Side-chain swaps in a minibinder against a BON domain-containing protein

The starting design is a helical minibinder of 94 residues, set against a BON domain-containing protein from an Armatimonadota bacterium. All structures and effects on binding here are computed, not measured, and may be mistaken.

Target sequence: MVGGTAMAAEDKEIMRLVHREFAKRPIEASRLAVYASRGVVYLHGQISILRGHDINLKEELETVITILKQRTGIRDVINQVTLR

Starting binder: DRVDELIKTFLRELLRMAGGGKEIIRPNIEMFESILRSKAKTASIEELREIMDSMKESAKYNLAYYKFKYRRRRNGDDEDDDDIEEEFDEFLAQ

Predicted complex (target, then binder):
Amino acid sequence: MVGGTAMAAEDKEIMRLVHREFAKRPIEASRLAVYASRGVVYLHGQISILRGHDINLKEELETVITILKQRTGIRDVINQVTLR
Amino acid sequence: DRVDELIKTFLRELLRMAGGGKEIIRPNIEMFESILRSKAKTASIEELREIMDSMKESAKYNLAYYKFKYRRRRNGDDEDDDDIEEEFDEFLAQ
Repeated sequence: MVGGTAMAAEDKEIMRLVHREFAKRPIEASRLAVYASRGVVYLHGQISILRGHDINLKEELETVITILKQRTGIRDVINQVTLR
Repeated sequence: DRVDELIKTFLRELLRMAGGGKEIIRPNIEMFESILRSKAKTASIEELREIMDSMKESAKYNLAYYKFKYRRRRNGDDEDDDDIEEEFDEFLAQ
């Protein structure tokens, strides 16, 4: 099936994947915006370190992006996230 | 211009849809405007409407996800649950 419904289903799966990758980490992502279209993932908004944790937020984000780019179906990740 | 009005109208409607969740969805609004104005350089009106439909579904997902996550936090207890994504999927599936 070619069309919006089939692509929307794949996009929802990509959305789930992205949220899952961030959820594995002590990252506050309530201001993170995620959009997936035609294998391109767009990241925008803000993330920060969850209270009580001490991580390298920049490195964690880079790791998430690398993991996403390695997934079948994801062609690119466009990162415009602000680190707080 | 006609495309400019289409984009502005879509973003206003999306923000209105969010209701009490406007701050949750505002980053989506910012991101969507940037994407739409870039796509408008080559896309037909019909293609832009299809993109907007996809963006609306994505925004609904983000809004529901963070409202769900935020509700868990307000109940004050479930930092032990590493599988929020599975819980959310179950919530959506009913």

The binder's helix 2 lies across the target's strands, with binder M31, F32 and I35 gathered around target Y35 and Y42, and binder E30 hydrogen bonding to target H44. Helix 3 runs from target Y35 to the target's helix, where binder Y61, N62, Y65 and Y66 surround H19. From helix 4, binder E85 and D89 reach toward target R16 and R20.

Every swap is in the binder, and each design is built on and compared with the baseline, meaning the best design so far.

1. Y61F/E85D. Binder Y61 rests against target M15, R16 and H19, and binder E85 against target R20 and A23. The design ranks level with the start, which stays the baseline. F61 keeps the same neighbors, suggesting that the ring matters more than its hydroxyl. The shorter D85 leaves target A23 but forms a salt bridge with target R20.

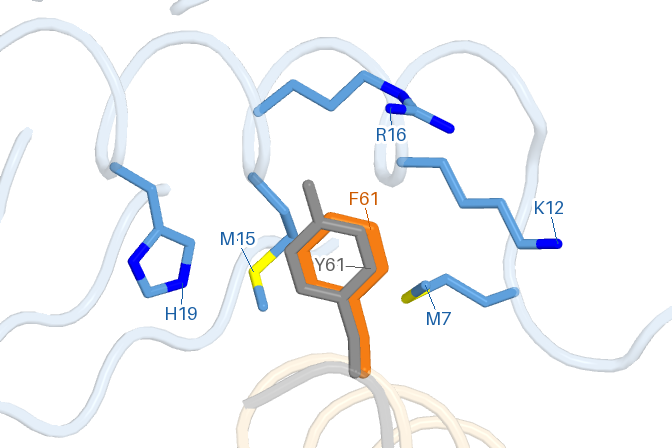
Y61F beside target M15, R16 and H19, with the old side chain gray, the new one orange and target residues blue. Dashes in these pictures mark polar contacts in a single prediction; the text counts only contacts that most of the models share.

2. M31L/Y65W. Binder M31 spreads over target A33, V34, Y35, Y42 and H44, while binder Y65 leans on target H19. Predicted binding is stronger, and both swaps enter the baseline. L31 covers a smaller patch, target Y42 and H44, and W65 stays on target H19. Binder E85 also gains a salt bridge to target R20. The broader tryptophan ring may cover the histidine better, but this pair cannot separate the two swaps.

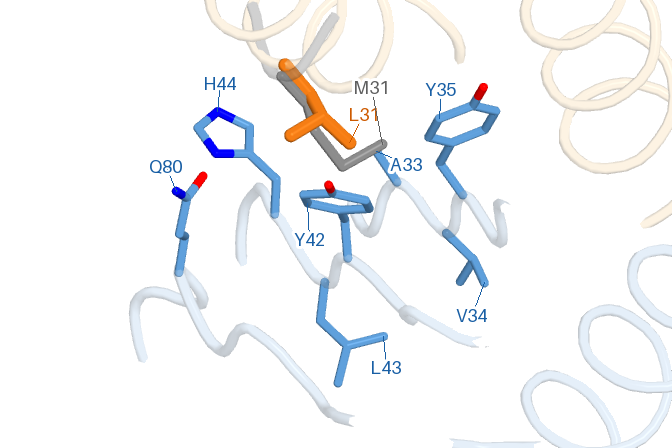
M31L among target A33, V34, Y35, Y42 and H44.

3. I51V/M55I. In helix 3, binder I51 grazes target Y35 and binder M55 sits against it. This design ranks much lower. The new residues make much the same contacts, though binder R73 loses its salt bridge to target E28 and binder E50 gains one to target R38. The contacts do not explain so large a drop. Branching close to the backbone at 55 might fit the helix poorly.

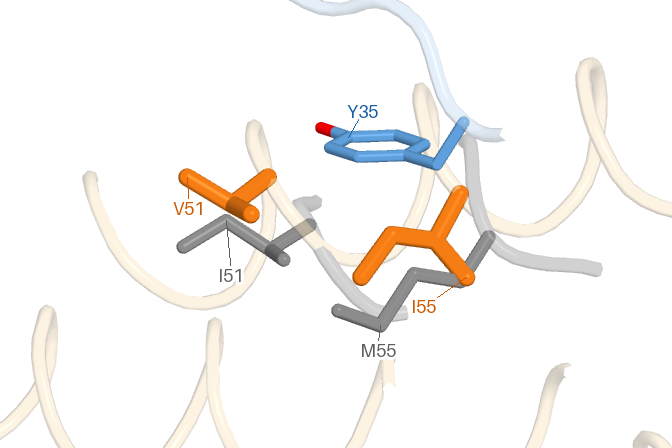
M55I and I51V next to target Y35.

4. F32Y/I35L. Binder F32 touches target Y35, and binder I35 touches both target Y35 and Y42. The ranking hardly moves, so the baseline stands. Y32 and L35 keep those partners, and this aromatic patch seems to accept modest changes that preserve a ring at 32 and an aliphatic side chain at 35.

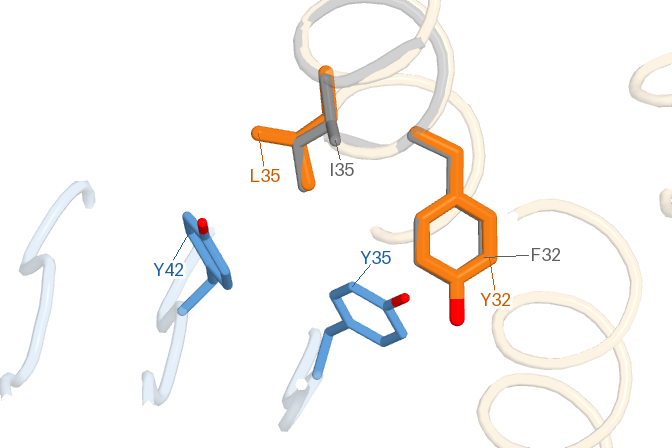
I35L and F32Y with target Y35 and Y42.

5. S58L/D80I. Binder S58, in helix 3, hydrogen bonds to the backbone of target V34 and touches target Y35. Binder D80, in a loop, only brushes target A23. By the model, the result is less likely to bind, and it is set aside. I80 settles against target A23 and L58 against target D11 and Y35, but leucine cannot make the serine's hydrogen bond. Binder N62 loses its own bond to target V34 too, so the extra bulk probably disturbs a close polar fit.

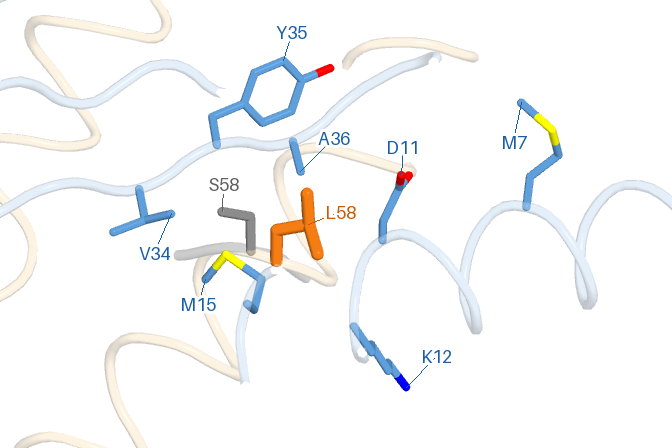
S58L near target D11, V34 and Y35.

6. N28F/K69R. Binder N28 lies on target A33, and binder K69 makes slight contact with target A23. Predicted binding is about the same, and neither swap is kept. F28 extends to target V34 and R69 lies more fully against target A23, so added contact does not necessarily improve a design.

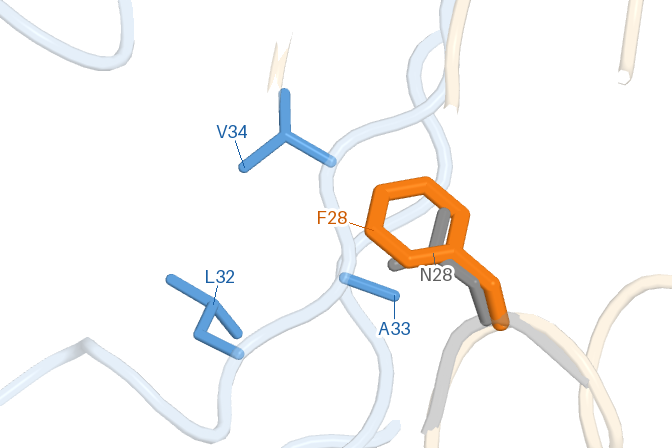
N28F beside target L32, A33 and V34.

7. L31Y/E85Y. Binder L31 sits on target Y42 and H44, and binder E85 pairs with target R20. The design ranks far below the baseline. The binder shifts: Y31 moves to target A33, G45 and Q46, and binder E30 loses target H44. Y85 trades its salt bridge for hydrogen bonds to the backbone of target A23, K24 and R25. A tyrosine at 31 may not fit the original site, though the lost charge pair could also contribute.

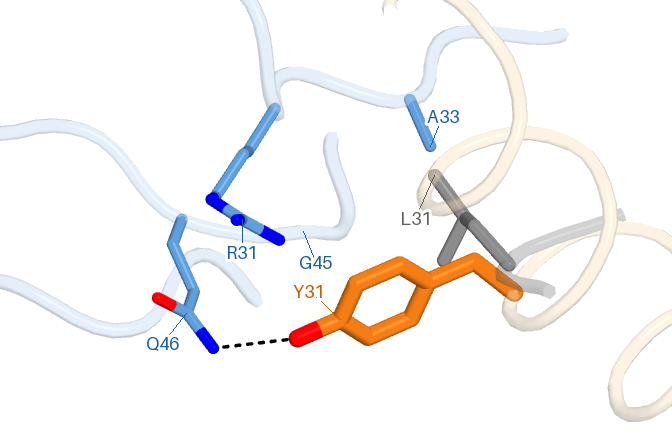
L31Y near target A33, G45 and Q46, with the old binder laid onto the new pose.

8. E30K/D89L. Binder E30 hydrogen bonds to target H44, and binder D89 forms a salt bridge with target R16. Predicted binding is much weaker, so the baseline holds. K30 scarcely reaches the histidine, and L89 touches the arginine without offering an opposite charge. Both swaps remove an acid from a complementary partner, and either could account for the loss.

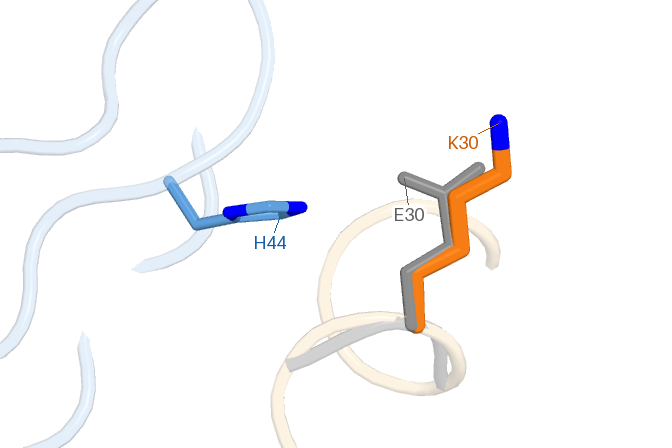
E30K next to target H44.

9. E23Q/I35F. Binder E23 rests on target R31, while binder I35 meets target Y35 and Y42. This one ranks much worse and is discarded. Q23 drifts to the fringe of target R31, F35 keeps only target Y42, and binder E30 lies less closely against target H44. Since leucine was tolerated at 35, a rigid ring may be the wrong shape there, although the swap at 23 is not ruled out.

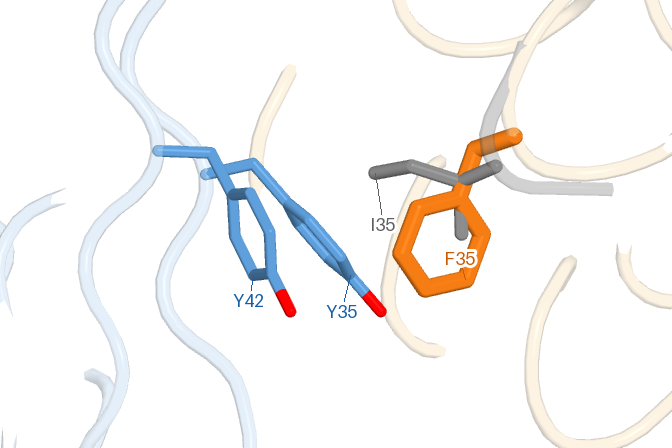
I35F with target Y35 and Y42.

10. P27L/N28W. Binder P27 lies against target R31 and G45, next to binder N28 on target A33. The pair ranks lower and is not kept. L27 adds contact with target H44, including a backbone hydrogen bond, and W28 remains on target A33. Over in helix 3, binder Y66 loses target H19. The added bulk may alter how the helices sit, but the contacts give no clear answer.

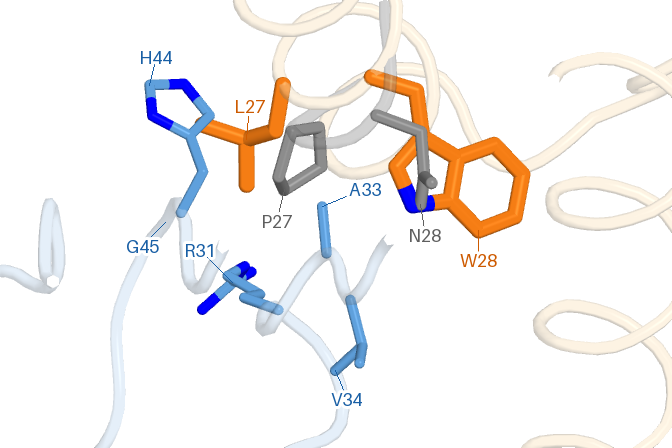
P27L and N28W near target R31, A33, H44 and G45.

11. E23P/L31M. Binder E23 touches target R31, and binder L31, here returned to its original methionine, touches target Y42 and H44. By the model, the design is about as likely to bind as the baseline, which stays. P23 is only marginally in contact, and M31 regains its wider patch. Unless these effects cancel, W65 was probably the main gain in design 2, and I35F the main problem in design 9.

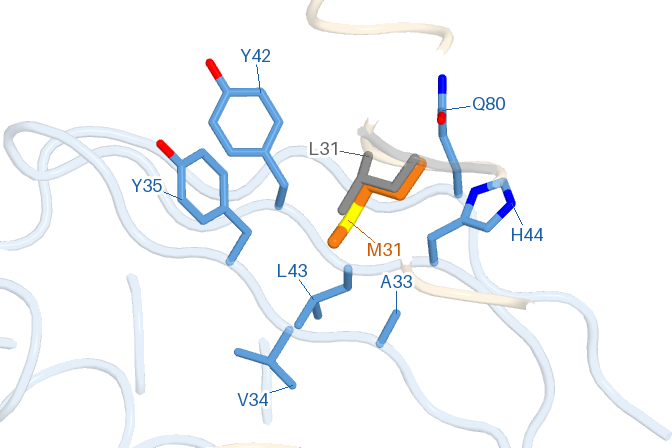
L31M among target A33, V34, Y35, Y42 and H44.

12. M55A/K60L. Binder M55 leans on target Y35, whereas binder K60 has no lasting contact with the target. The design ranks about even and is not adopted. A55 just skims the tyrosine, and L60 stays out of the interface. The methionine's contact looks dispensable, so design 3 more likely suffered from isoleucine's shape or from I51V.

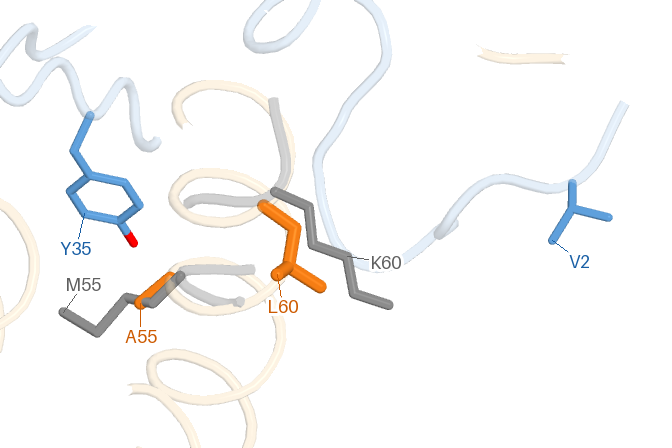
M55A and K60L, shown with target V2 and Y35.

13. Y61H/E85W. Binder Y61 spans target M15, R16 and H19, and binder E85 has its salt bridge to target R20. Predicted binding is weaker, leaving the baseline in place. H61 retains only target M15. W85 lies across target R16, H19 and R20 but carries no charge. A smaller, more polar ring at 61 and the missing acid at 85 are both plausible causes.

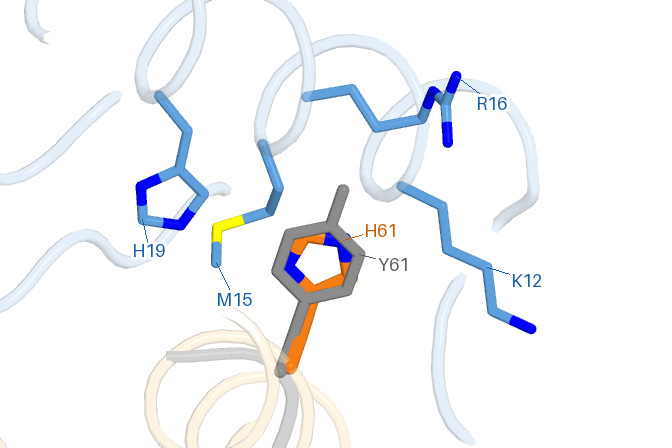
Y61H beside target M15, R16 and H19.

14. P27F/E30Y. Binder P27 contacts target R31 and G45, and binder E30 supplies the hydrogen bond to target H44. The model makes this design far less likely to bind, and it is dropped. F27 stretches to target Q46, Y30 hardly meets the histidine, and binder N28 leaves target A33. As in design 8, losing the glutamate accompanies a large fall, though bulk at 27 is also suspect after design 10.

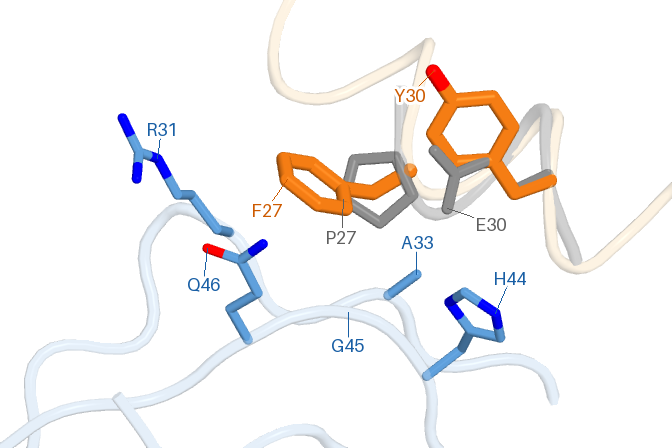
P27F and E30Y near target R31, H44, G45 and Q46.

15. N28M/E57L. Binder N28 touches target A33, and binder E57 touches target M7 in a loop. Predicted binding is essentially unchanged, as is the baseline. M28 keeps its partner and L57 adds target A6. Making these positions more hydrophobic seems to buy nothing.

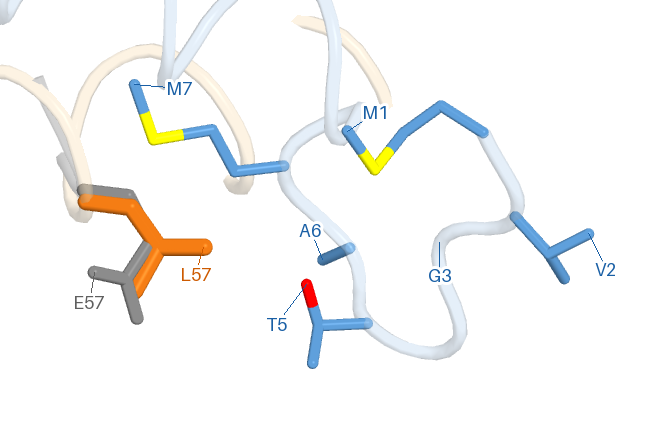
E57L beside target T5, A6 and M7.

16. L31S/R73V. Binder L31 covers target Y42 and H44, and binder R73 forms a salt bridge with target E28. The design ranks worse and goes no further. S31 only grazes target A33 and G45, and V73 has no stable partner. The binder shifts much as in design 7, again parting binder E30 from target H44. Serine may be too small to hold helix 2 in place, and the lost salt bridge may add to the cost.

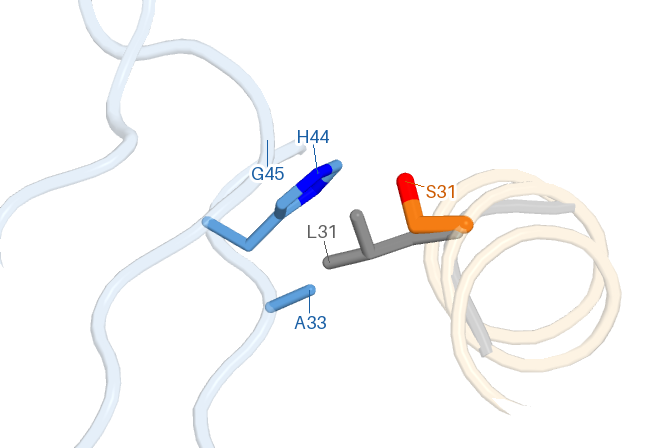
L31S near target A33, H44 and G45, with the old binder laid onto the new pose.

17. D81T/E85D. Binder D81 sits in a loop without a regular target contact, and binder E85 pairs with target R20. This design ranks higher and becomes the baseline. T81 now rests on target A23, D85 keeps the salt bridge, and binder Y66 gains a hydrogen bond to the backbone of target L32. E85D brought no net gain in design 1, which points tentatively to threonine, whose methyl group suits an alanine neighbor.

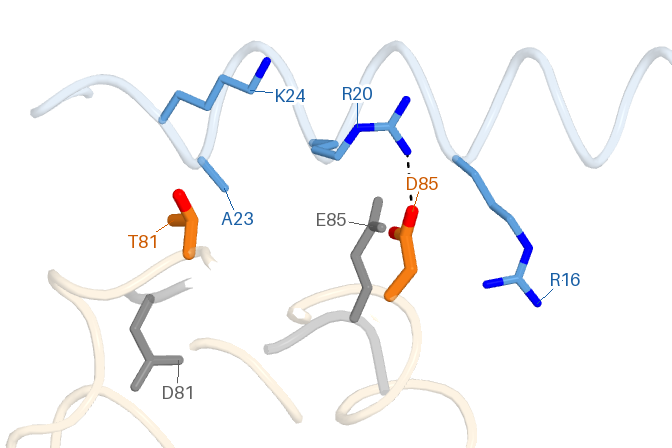
E85D and D81T near target R20 and A23.

18. L31E/S54D. Binder L31 lies on target Y42 and H44, while binder S54 lightly brushes target A6, M7 and Y35. The result ranks alongside the baseline, and neither swap is carried forward. E31 takes over the hydrogen bond to target H44 from binder E30, which may explain why a charge is tolerated here. D54 hydrogen bonds to target S37 but sits near the like charge of target D11, so gains and losses may offset.

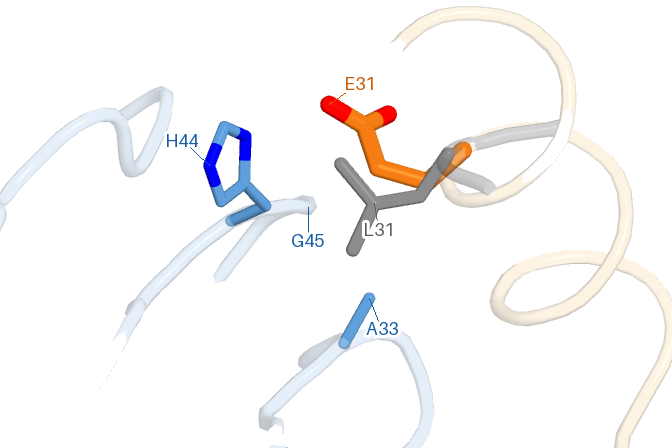
L31E near target A33, H44 and G45, with the old binder laid onto the new pose.

The best overall is design 17, which carries M31L/Y65W/D81T/E85D. It ranks far better than the start, and its interface is predicted with confidence.

Final binder: DRVDELIKTFLRELLRMAGGGKEIIRPNIELFESILRSKAKTASIEELREIMDSMKESAKYNLAWYKFKYRRRRNGDDEDTDDIDEEFDEFLAQ

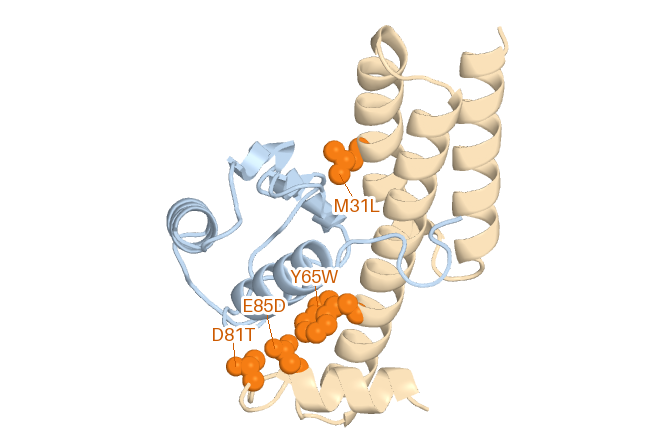
The final complex, with the target pale blue, the binder pale orange and side chains that differ from the start as orange spheres.

What the predictions favor, bearing in mind that the swaps came in pairs, starts at the target's strands. Target H44 appears to want an acidic hydrogen-bond partner, supplied by binder E30. Around target Y35 and Y42, the preference is for leucine or methionine at binder 31, an aromatic at 32 and isoleucine or leucine at 35. Serine at binder 58 and asparagine at 62 suit the close approach to the backbone of target V34.

Along the target's helix, the predictions favor aromatics around H19: tyrosine or phenylalanine at binder 61, tryptophan at 65 and the unchanged tyrosine at 66. They also favor acids at binder 85 and 89 facing target R20 and R16, arginine at binder 73 facing target E28, and threonine at binder 81 against target A23.

They argue against trading those charge pairs for hydrophobic contact, adding bulk at binder 27 or 58, placing a ring at 31 or 35, shrinking 31 to serine, or combining I51V with M55I. Extra hydrophobic surface at binder 28 and 57 brings no predicted benefit.